Q: The target is an Acb2/Tad1 hairpin domain-containing protein from an unclassified Bendigovirus: MAEEWDHASQMQRFTEPPNTAVSTWEIREAFCDLAELLMDRLPKNREAFVAMNNLETACLYAVKAAQA

The starting binder is a nanobody: QVQLVESGGGLVQAGDSLRLSCAASGRTDSLKVVAWFRQAPGKEREFVAAINLRRGSTYYADSVRGRFTISKDNAKNTVNLRMNSLKSEDTAIYYCAALEISLRLLFLRPGAYDYWGQGTQVTVSS

Backbone model:
């Protein structure tokens, strides 16, 4: 039986508290949509974990850039 | 096509609460975001609140955060805006807008939205 993603824990990686600048809301929503697509289509394997980790890193820097 | 109809507007006193509803009909399964915008006389249409229909995440303009709550009612296929602690500054025509599923996520701007309702007047007297 294939292990399923813990969606709540994965989505936490891309959400942020309400004090975020308005422009970062759209950025985070785009990353959330993509994270959900990946969890929906990919098995929970090594390559999928790497994809999710890189996605989180990209999101963090995109948000950082928008707040600079 | 999608049709949006707002309801629940009216005249209320400062400090009162009011609940707006946005009923969606047509091909609503393609919608990603529903938002409320408002336009006061002499001002541009401004973002109020939005909800992602699948994920349930919500977003609020600073001027309404803590006072307004956006939610969806899947049974009635409506998106509601509960407005508490109303102020005269909240007087405006409130519009419901819907955005179809796409890779573009510019949901804070009116120009991004595919469908609009006709608006409902909210007037807050002191």
């Amino acid at each position: 039986m294939a292990e399923e993603w813990d969606h709540a824990s994965q989505m936490q990686r891309f959400t942020e508290p309400p004090n975020t600048a308005v422009s970062t809301w759209e950025i985070r929503e785009a990353f959330c949509d993509l994270a959900e697509l990946l969890m929906d289509r990919l098995p929970k394997n090594r390559e999928a974990f790497v994809a999710m980790n890189n996605l989180e890193t990209a999101c963090l820097y995109a948000v950082k850039a928008a707040q600079a | 096509q999608v049709q949006l109809v707002e309801s629940g507007g009216g005249l209320v006193q400062a400090g009162d609460s009011l609940r707006l509803s946005c009923a969606a009909s047509g091909r609503t399964d393609s919608l990603k975001v529903v938002a409320w915008f408002r336009q006061a006389p002499g001002k541009e249409r401004e973002f109020v609140a939005a909800i992602n229909l699948r994920r349930g995440s919500t977003y609020y303009a600073d001027s309404v955060r803590g006072r307004f709550t956006i939610s969806k009612d899947n049974a009635k296929n409506t998106v509601n805006l509960r407005m508490n602690s109303l102020k005269s500054e909240d007087t405006a025509i409130y519009y419901c807008a819907a955005l179809e599923i796409s890779l573009r996520l510019l949901f804070l701007r009116p120009g991004a939205y595919d469908y609009w309702g006709q608006g409902t007047q909210v007037t807050v007297s002191s």

How does it sit on the target?

A: It has no reliably predicted position. All structures and effects here come from comparing computed models of the interface, not from measurement. Residues are numbered sequentially along each chain, not by an antibody scheme.

Q: Compare the starting design with a variant carrying T58Q and Y59G in CDR2: which binds more tightly?

A: The variant is predicted to, and it becomes the current lead. It settles into a defined pose, with Q58 and G59 just grazing target T20 and W25. Removing the bulky tyrosine may let the loop approach, though this pair cannot separate the two mutations' effects.

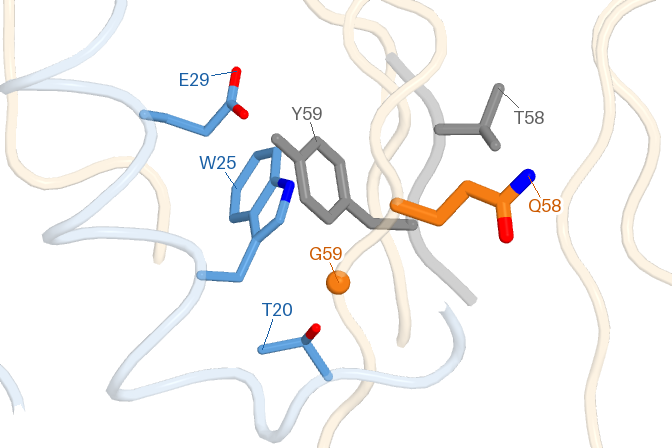
T58Q and Y59G near target T20, W25 and E29, with old side chains gray, new ones orange and target residues blue. Dashes in these pictures mark polar contacts in a single prediction; the text follows the consensus of the predictions, so the two can differ.

Q: If R55S and S57G in CDR2 were the only differences from the current lead, would binding remain the same?

A: No, predicted binding falls sharply. In the lead, R55 forms salt bridges with target E29, D33 and E36 and rests against C32, while S57 hydrogen-bonds to target W25 and E29. The variant has no dependable pose, plausibly because it removes both the positive charge and the hydroxyl facing this acidic helix.

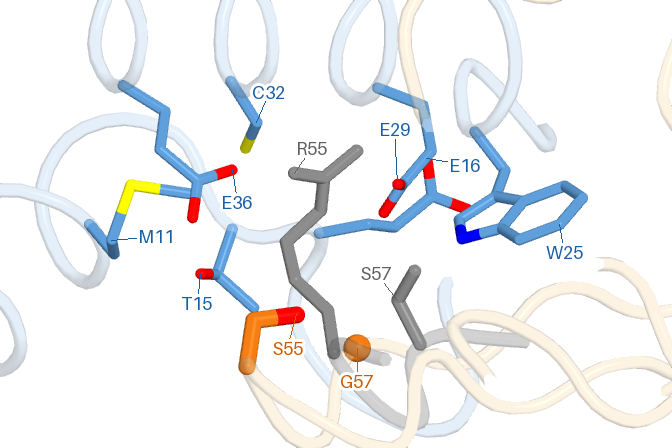
R55S and S57G near target W25, E29, C32 and E36.

Q: Is the F107W variant, in CDR3, a stronger binder than the current lead?

A: No, it is modelled as weaker. F107 lies against target W25, E26 and E29, and its backbone hydrogen-bonds to E26. With tryptophan the pose becomes uncertain, suggesting that the larger ring fits poorly.

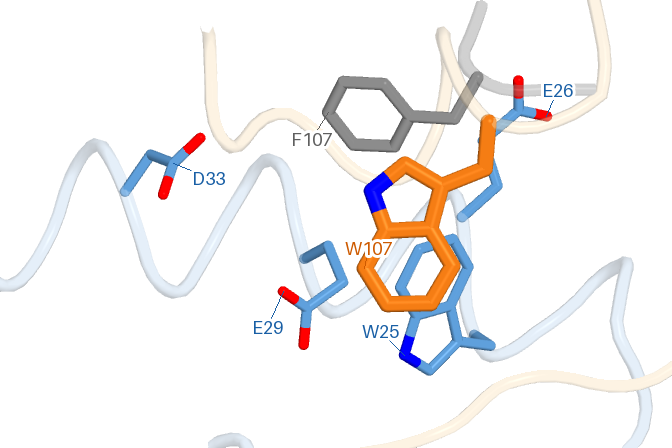
F107W laid onto the earlier design's pose, beside target W25, E26, E29 and D33.

Q: Which binds more tightly, the R55M variant or the current lead?

A: The lead is expected to. Methionine is long but uncharged, so it cannot reproduce arginine's salt bridges to target E29, D33 and E36. No clear pose emerges, which suggests that the charge matters.

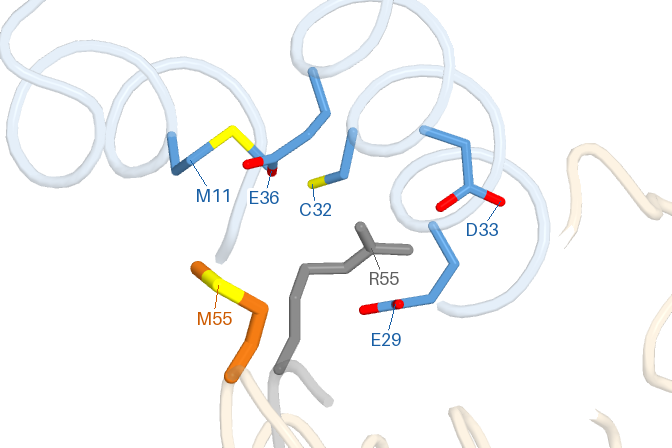
R55M beside target E29, C32, D33 and E36.

Q: With L108A alone, in CDR3, would binding stay the same?

A: No, it is predicted to increase, and L108A is kept. Alanine gives up leucine's packing against target E26 but retains the backbone hydrogen bond to it and the contact with V22. Binder V33 now meets target W25, and binder R65 engages target N19 and T20, while binder G66 loses its hydrogen bond to N19. A smaller side chain may let the nanobody seat better.

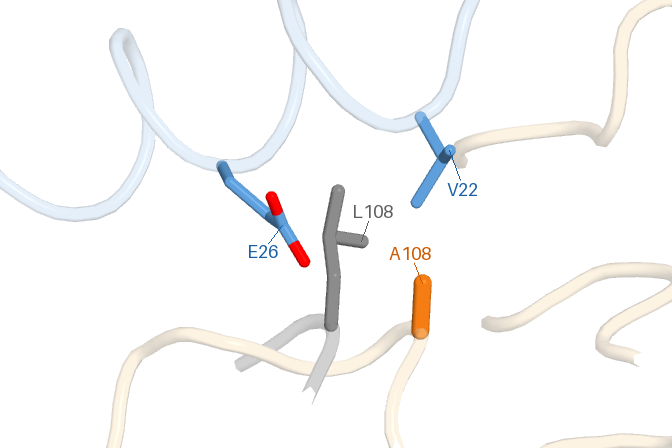
L108A beside target V22 and E26.

Q: Does combining S57A, G59S and F107Y make a stronger binder?

A: No, a much weaker one by prediction, with no settled pose. Alanine cannot make S57's hydrogen bonds to target W25 and E29, serine adds bulk near target T20 and V22, and tyrosine adds a hydroxyl to a packed ring. Any of these could contribute.

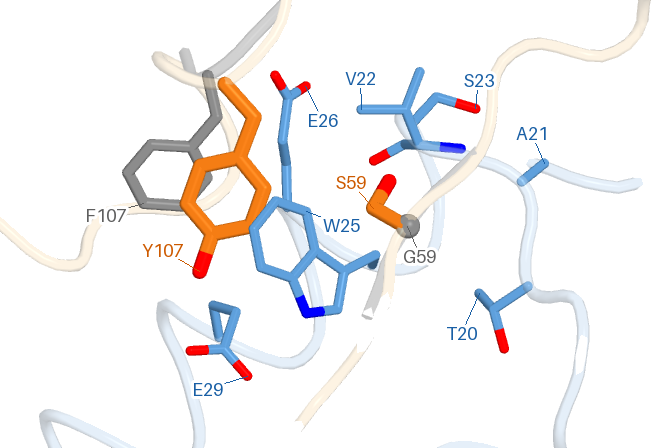
F107Y and G59S laid onto the earlier design's pose, near target T20, V22, W25, E26 and E29.

Q: Compare L106Q, in CDR3, with the current lead: which binds more tightly?

A: L106Q does in the models, and it becomes the current lead. Either side chain only brushes target E26, so the local contact explains little. Elsewhere, binder S57 and L105 gain packing against target W25 and E29 respectively, and binder Q58 gains a backbone hydrogen bond to target E16. Binder R65 loses its packing with target T20.

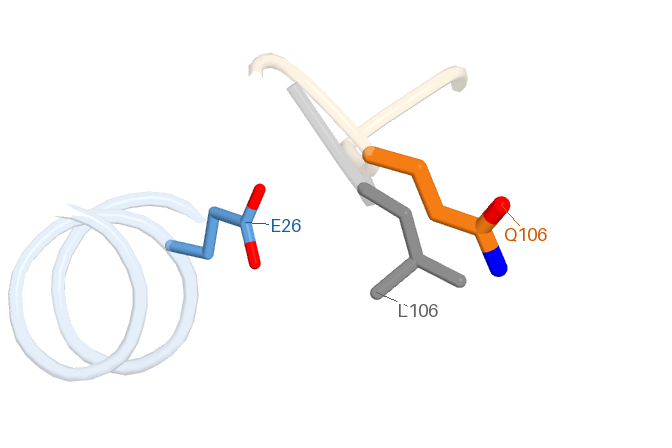
L106Q beside target E26.

Q: If F107W were the only change to this lead, would binding hold steady?

A: No, computed binding drops steeply. Tryptophan keeps the contacts with target W25 and E29 and the backbone bond to E26, but loses phenylalanine's packing against E26. The contacts just gained by binder S57, Q58 and L105 also disappear. Again, the ring seems too large.

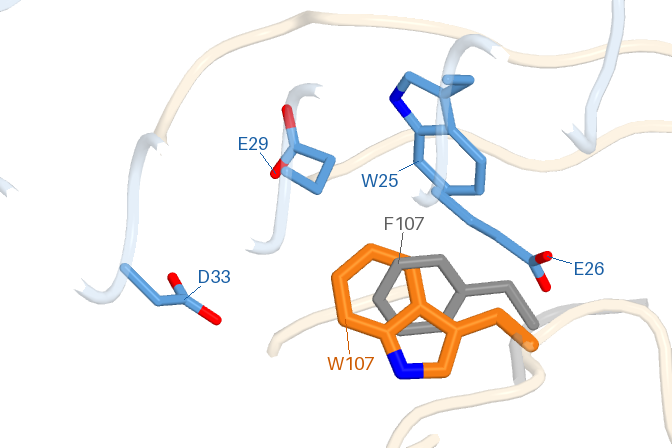
F107W among target W25, E26, E29 and D33.

Q: Is a variant with K32R in CDR1, A50Y in CDR2 and L105Y in CDR3 stronger?

A: No, it is predicted to be far weaker. R32 preserves the salt bridge to target D33, Y50 adds a hydrogen bond to target E29, and Y105 adds one to D33. However, binder S57 loses its hold on target W25, and binder F47 shifts from target V22 to W25. Tyrosine at 50 may crowd W25, where alanine already fits, but its effect is not isolated.

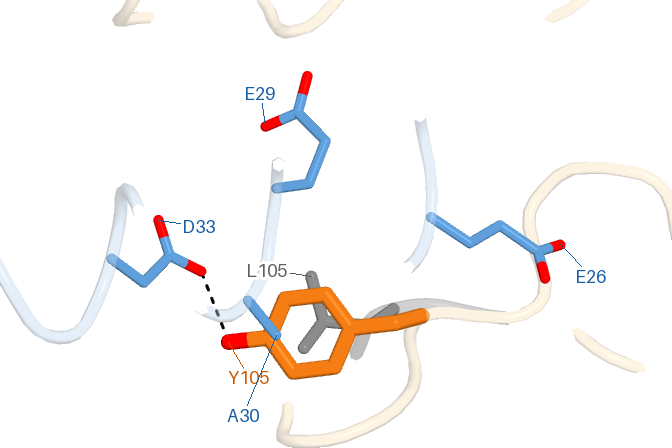
L105Y beside target E26, E29, A30 and D33.

Q: Between the I51V variant, in CDR2, and the current lead, which binds more tightly?

A: Neither; their predicted binding looks equivalent, so the lead stays. Both residues merely skim target W25. Binder Q58 loses its bond to target E16 at no evident cost.

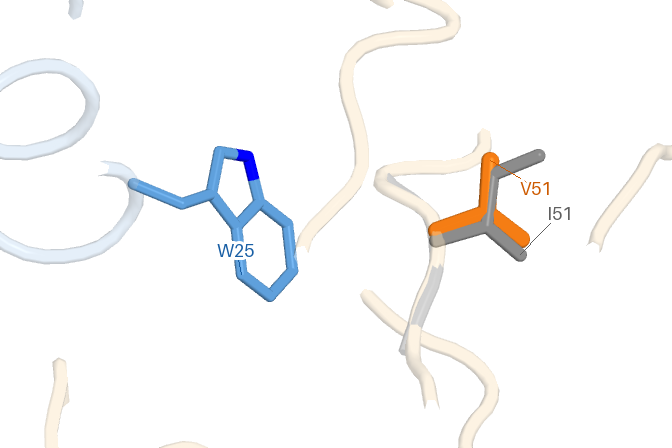
I51V beside target W25.

Q: Would binding be unchanged with I51M, G59A and L105I together?

A: No, it is expected to decrease greatly. M51 still hardly reaches target W25. A59 presses against target V22 and W25, which glycine only grazes, and I105 keeps leucine's contact with target A30 but loses E29. Crowding at 59 is one possible cause.

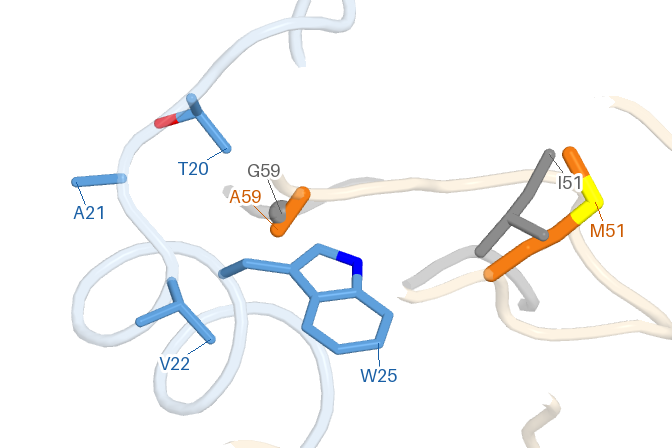
G59A and I51M near target T20, A21, V22 and W25.

Q: Is a variant with N52S in CDR2, plus Q106L and P110A in CDR3, a stronger binder?

A: No, the models make it weaker. The shorter serine loses N52's hydrogen bond to target E29. The contacts gained alongside L106Q vanish too, while neither residue at 110 steadily touches the target. The lost bond and the reversal at 106 may both matter.

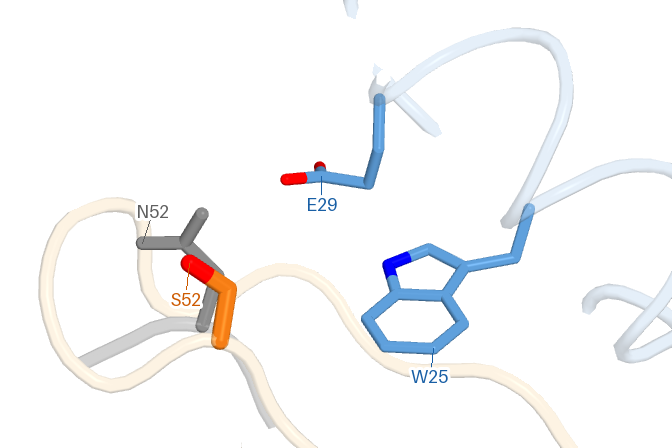
N52S beside target W25 and E29.

Q: Compare G59Y with the current lead: which holds the target more tightly?

A: The lead, by a wide predicted margin. Glycine sits lightly against target T20, V22 and W25, and restoring tyrosine alone leaves no trustworthy pose. This supports the idea that position 59 has very little room.

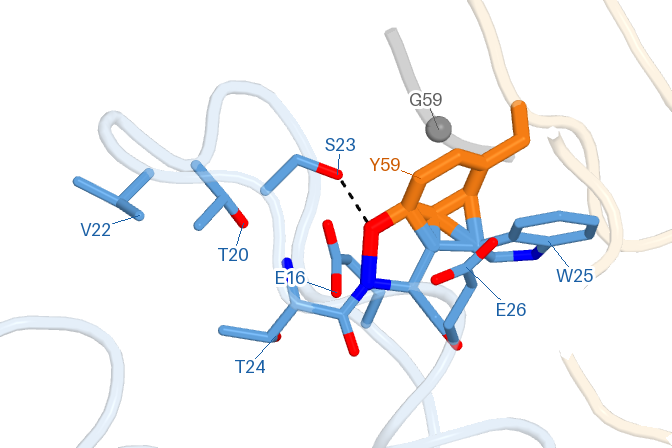
G59Y near target T20, V22 and W25.

Q: If A108L were the only difference, would binding remain the same?

A: No, modelled binding falls a long way. Leucine again leans on target E26 as well as V22, while binder S57 loses packing with target W25. Together with L108A, this suggests that hydrophobic bulk against that glutamate disturbs the wider fit.

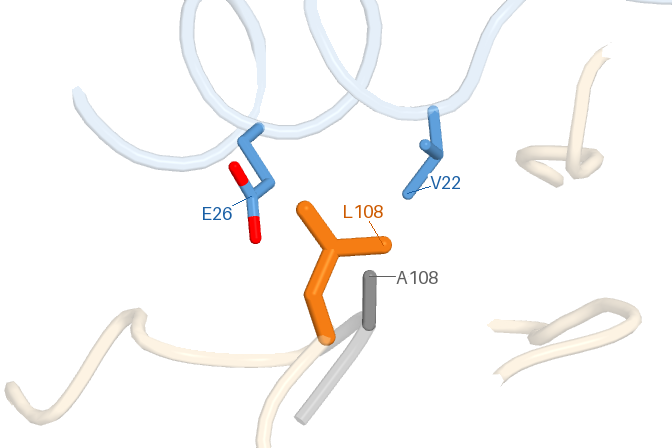
A108L beside target V22 and E26.

Q: Is the L105F variant stronger than the current lead?

A: No, it is predicted to be equivalent and is not kept. Phenylalanine covers target E29 and A30, as leucine does, and extends to D33. A nonpolar ring presumably offers that acid little.

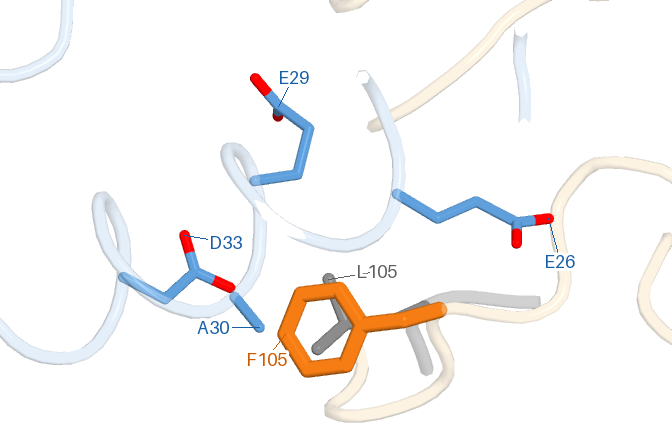
L105F beside target E26, E29, A30 and D33.

Q: Which binds more tightly, L105V or the current lead?

A: Neither, according to the models, so leucine stays. The smaller valine still reaches target E29 and A30, suggesting that this position tolerates a range of sizes.

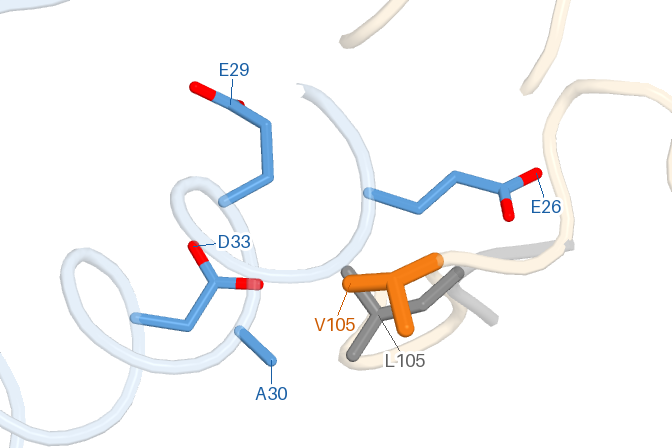
L105V beside target E26, E29, A30 and D33.

Q: Would S57R alone leave binding unchanged?

A: No, it is predicted to decrease. Arginine keeps contact with target E16 and hydrogen-bonds to the backbone of target M11 and F14, but gives up serine's bonds to target W25 and E29. A short hydroxyl side chain seems better placed here, despite the nearby negative charge.

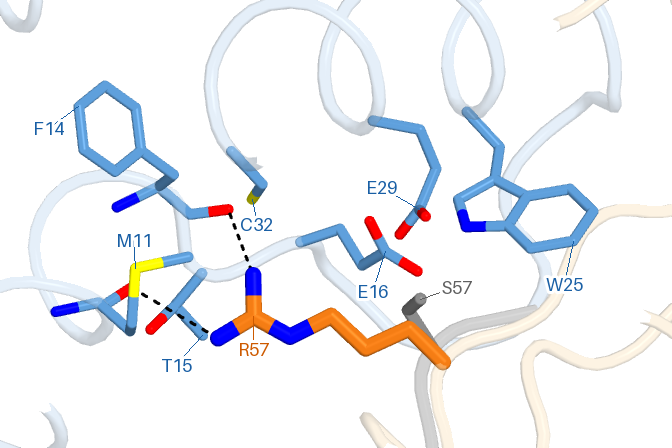
S57R near target M11, F14, E16, W25 and E29.

Q: Is a variant with A50G, L105Y and the CDR3 mutation G111S a stronger binder?

A: Yes, it is predicted to be stronger, and all three are kept. Y105 retains contact with target E29 and A30 and adds packing and a hydrogen bond with D33. G50 eases away from target W25, which gains packing from binder F47 and loses it from binder S57. Binder N52 now also rests against target E29, while 111 still makes no steady contact. Y105 also appears in the much poorer variant containing A50Y, so space at 50 may matter, but no single mutation can take the credit.

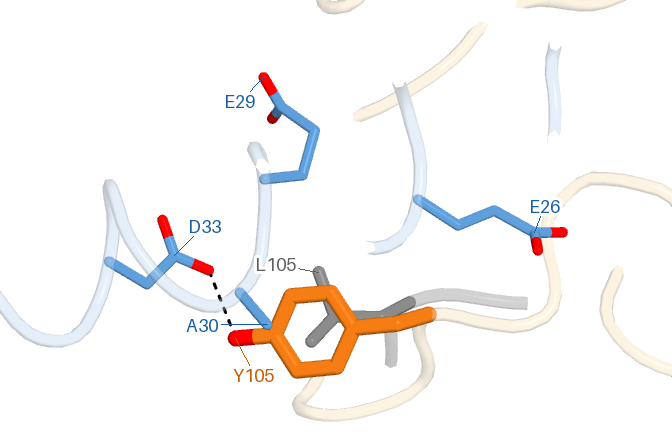
L105Y beside target E26, E29, A30 and D33.

Q: Which design comes out best overall?

A: The one carrying A50G, T58Q, Y59G, L105Y, L106Q, L108A and G111S. Its predicted binding is far better than the start's, with moderate confidence in the modelled interface. Its sequence is: QVQLVESGGGLVQAGDSLRLSCAASGRTDSLKVVAWFRQAPGKEREFVAGINLRRGSQGYADSVRGRFTISKDNAKNTVNLRMNSLKSEDTAIYYCAALEISLRYQFARPSAYDYWGQGTQVTVSS

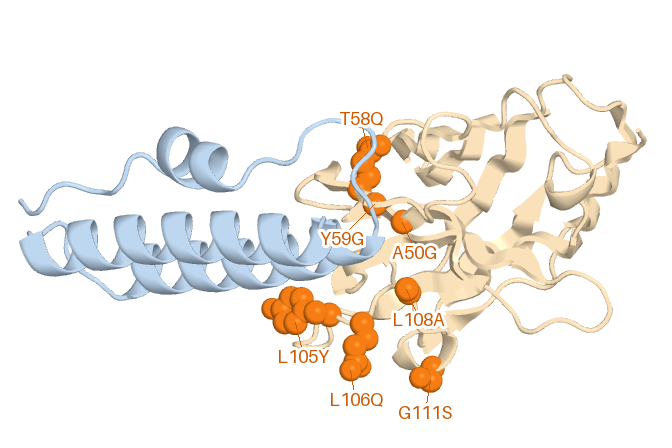
The whole final complex, with the target pale blue, the binder pale orange and side chains that differ from the start as orange spheres.

Q: What does this target want from a binder?

A: The predictions favor positive charge and hydrogen bonding along its acidic helix. Binder R55 pairs with target E29, D33 and E36, supported by binder K32 and R54. Short polar side chains at binder 52 and 57 bond to target E29, with S57 also reaching target W25.

Around target V22, W25 and E26, they favor phenylalanine at binder 107, glycine at 59 and alanine at 108. Binder V33 and F47 add hydrophobic packing, while framework Y60 and R65 hold the target loop around N19. Glutamine is preferred to leucine at binder 106, and 105 accepts leucine, valine, phenylalanine or, in the final combination, tyrosine.

They disfavor losing the charge at binder 55, and placing arginine at 57, tyrosine at 59, tryptophan at 107 or leucine at 108. Extra contacts from a larger side chain do not reliably improve predicted binding here; leaving room often appears to matter more.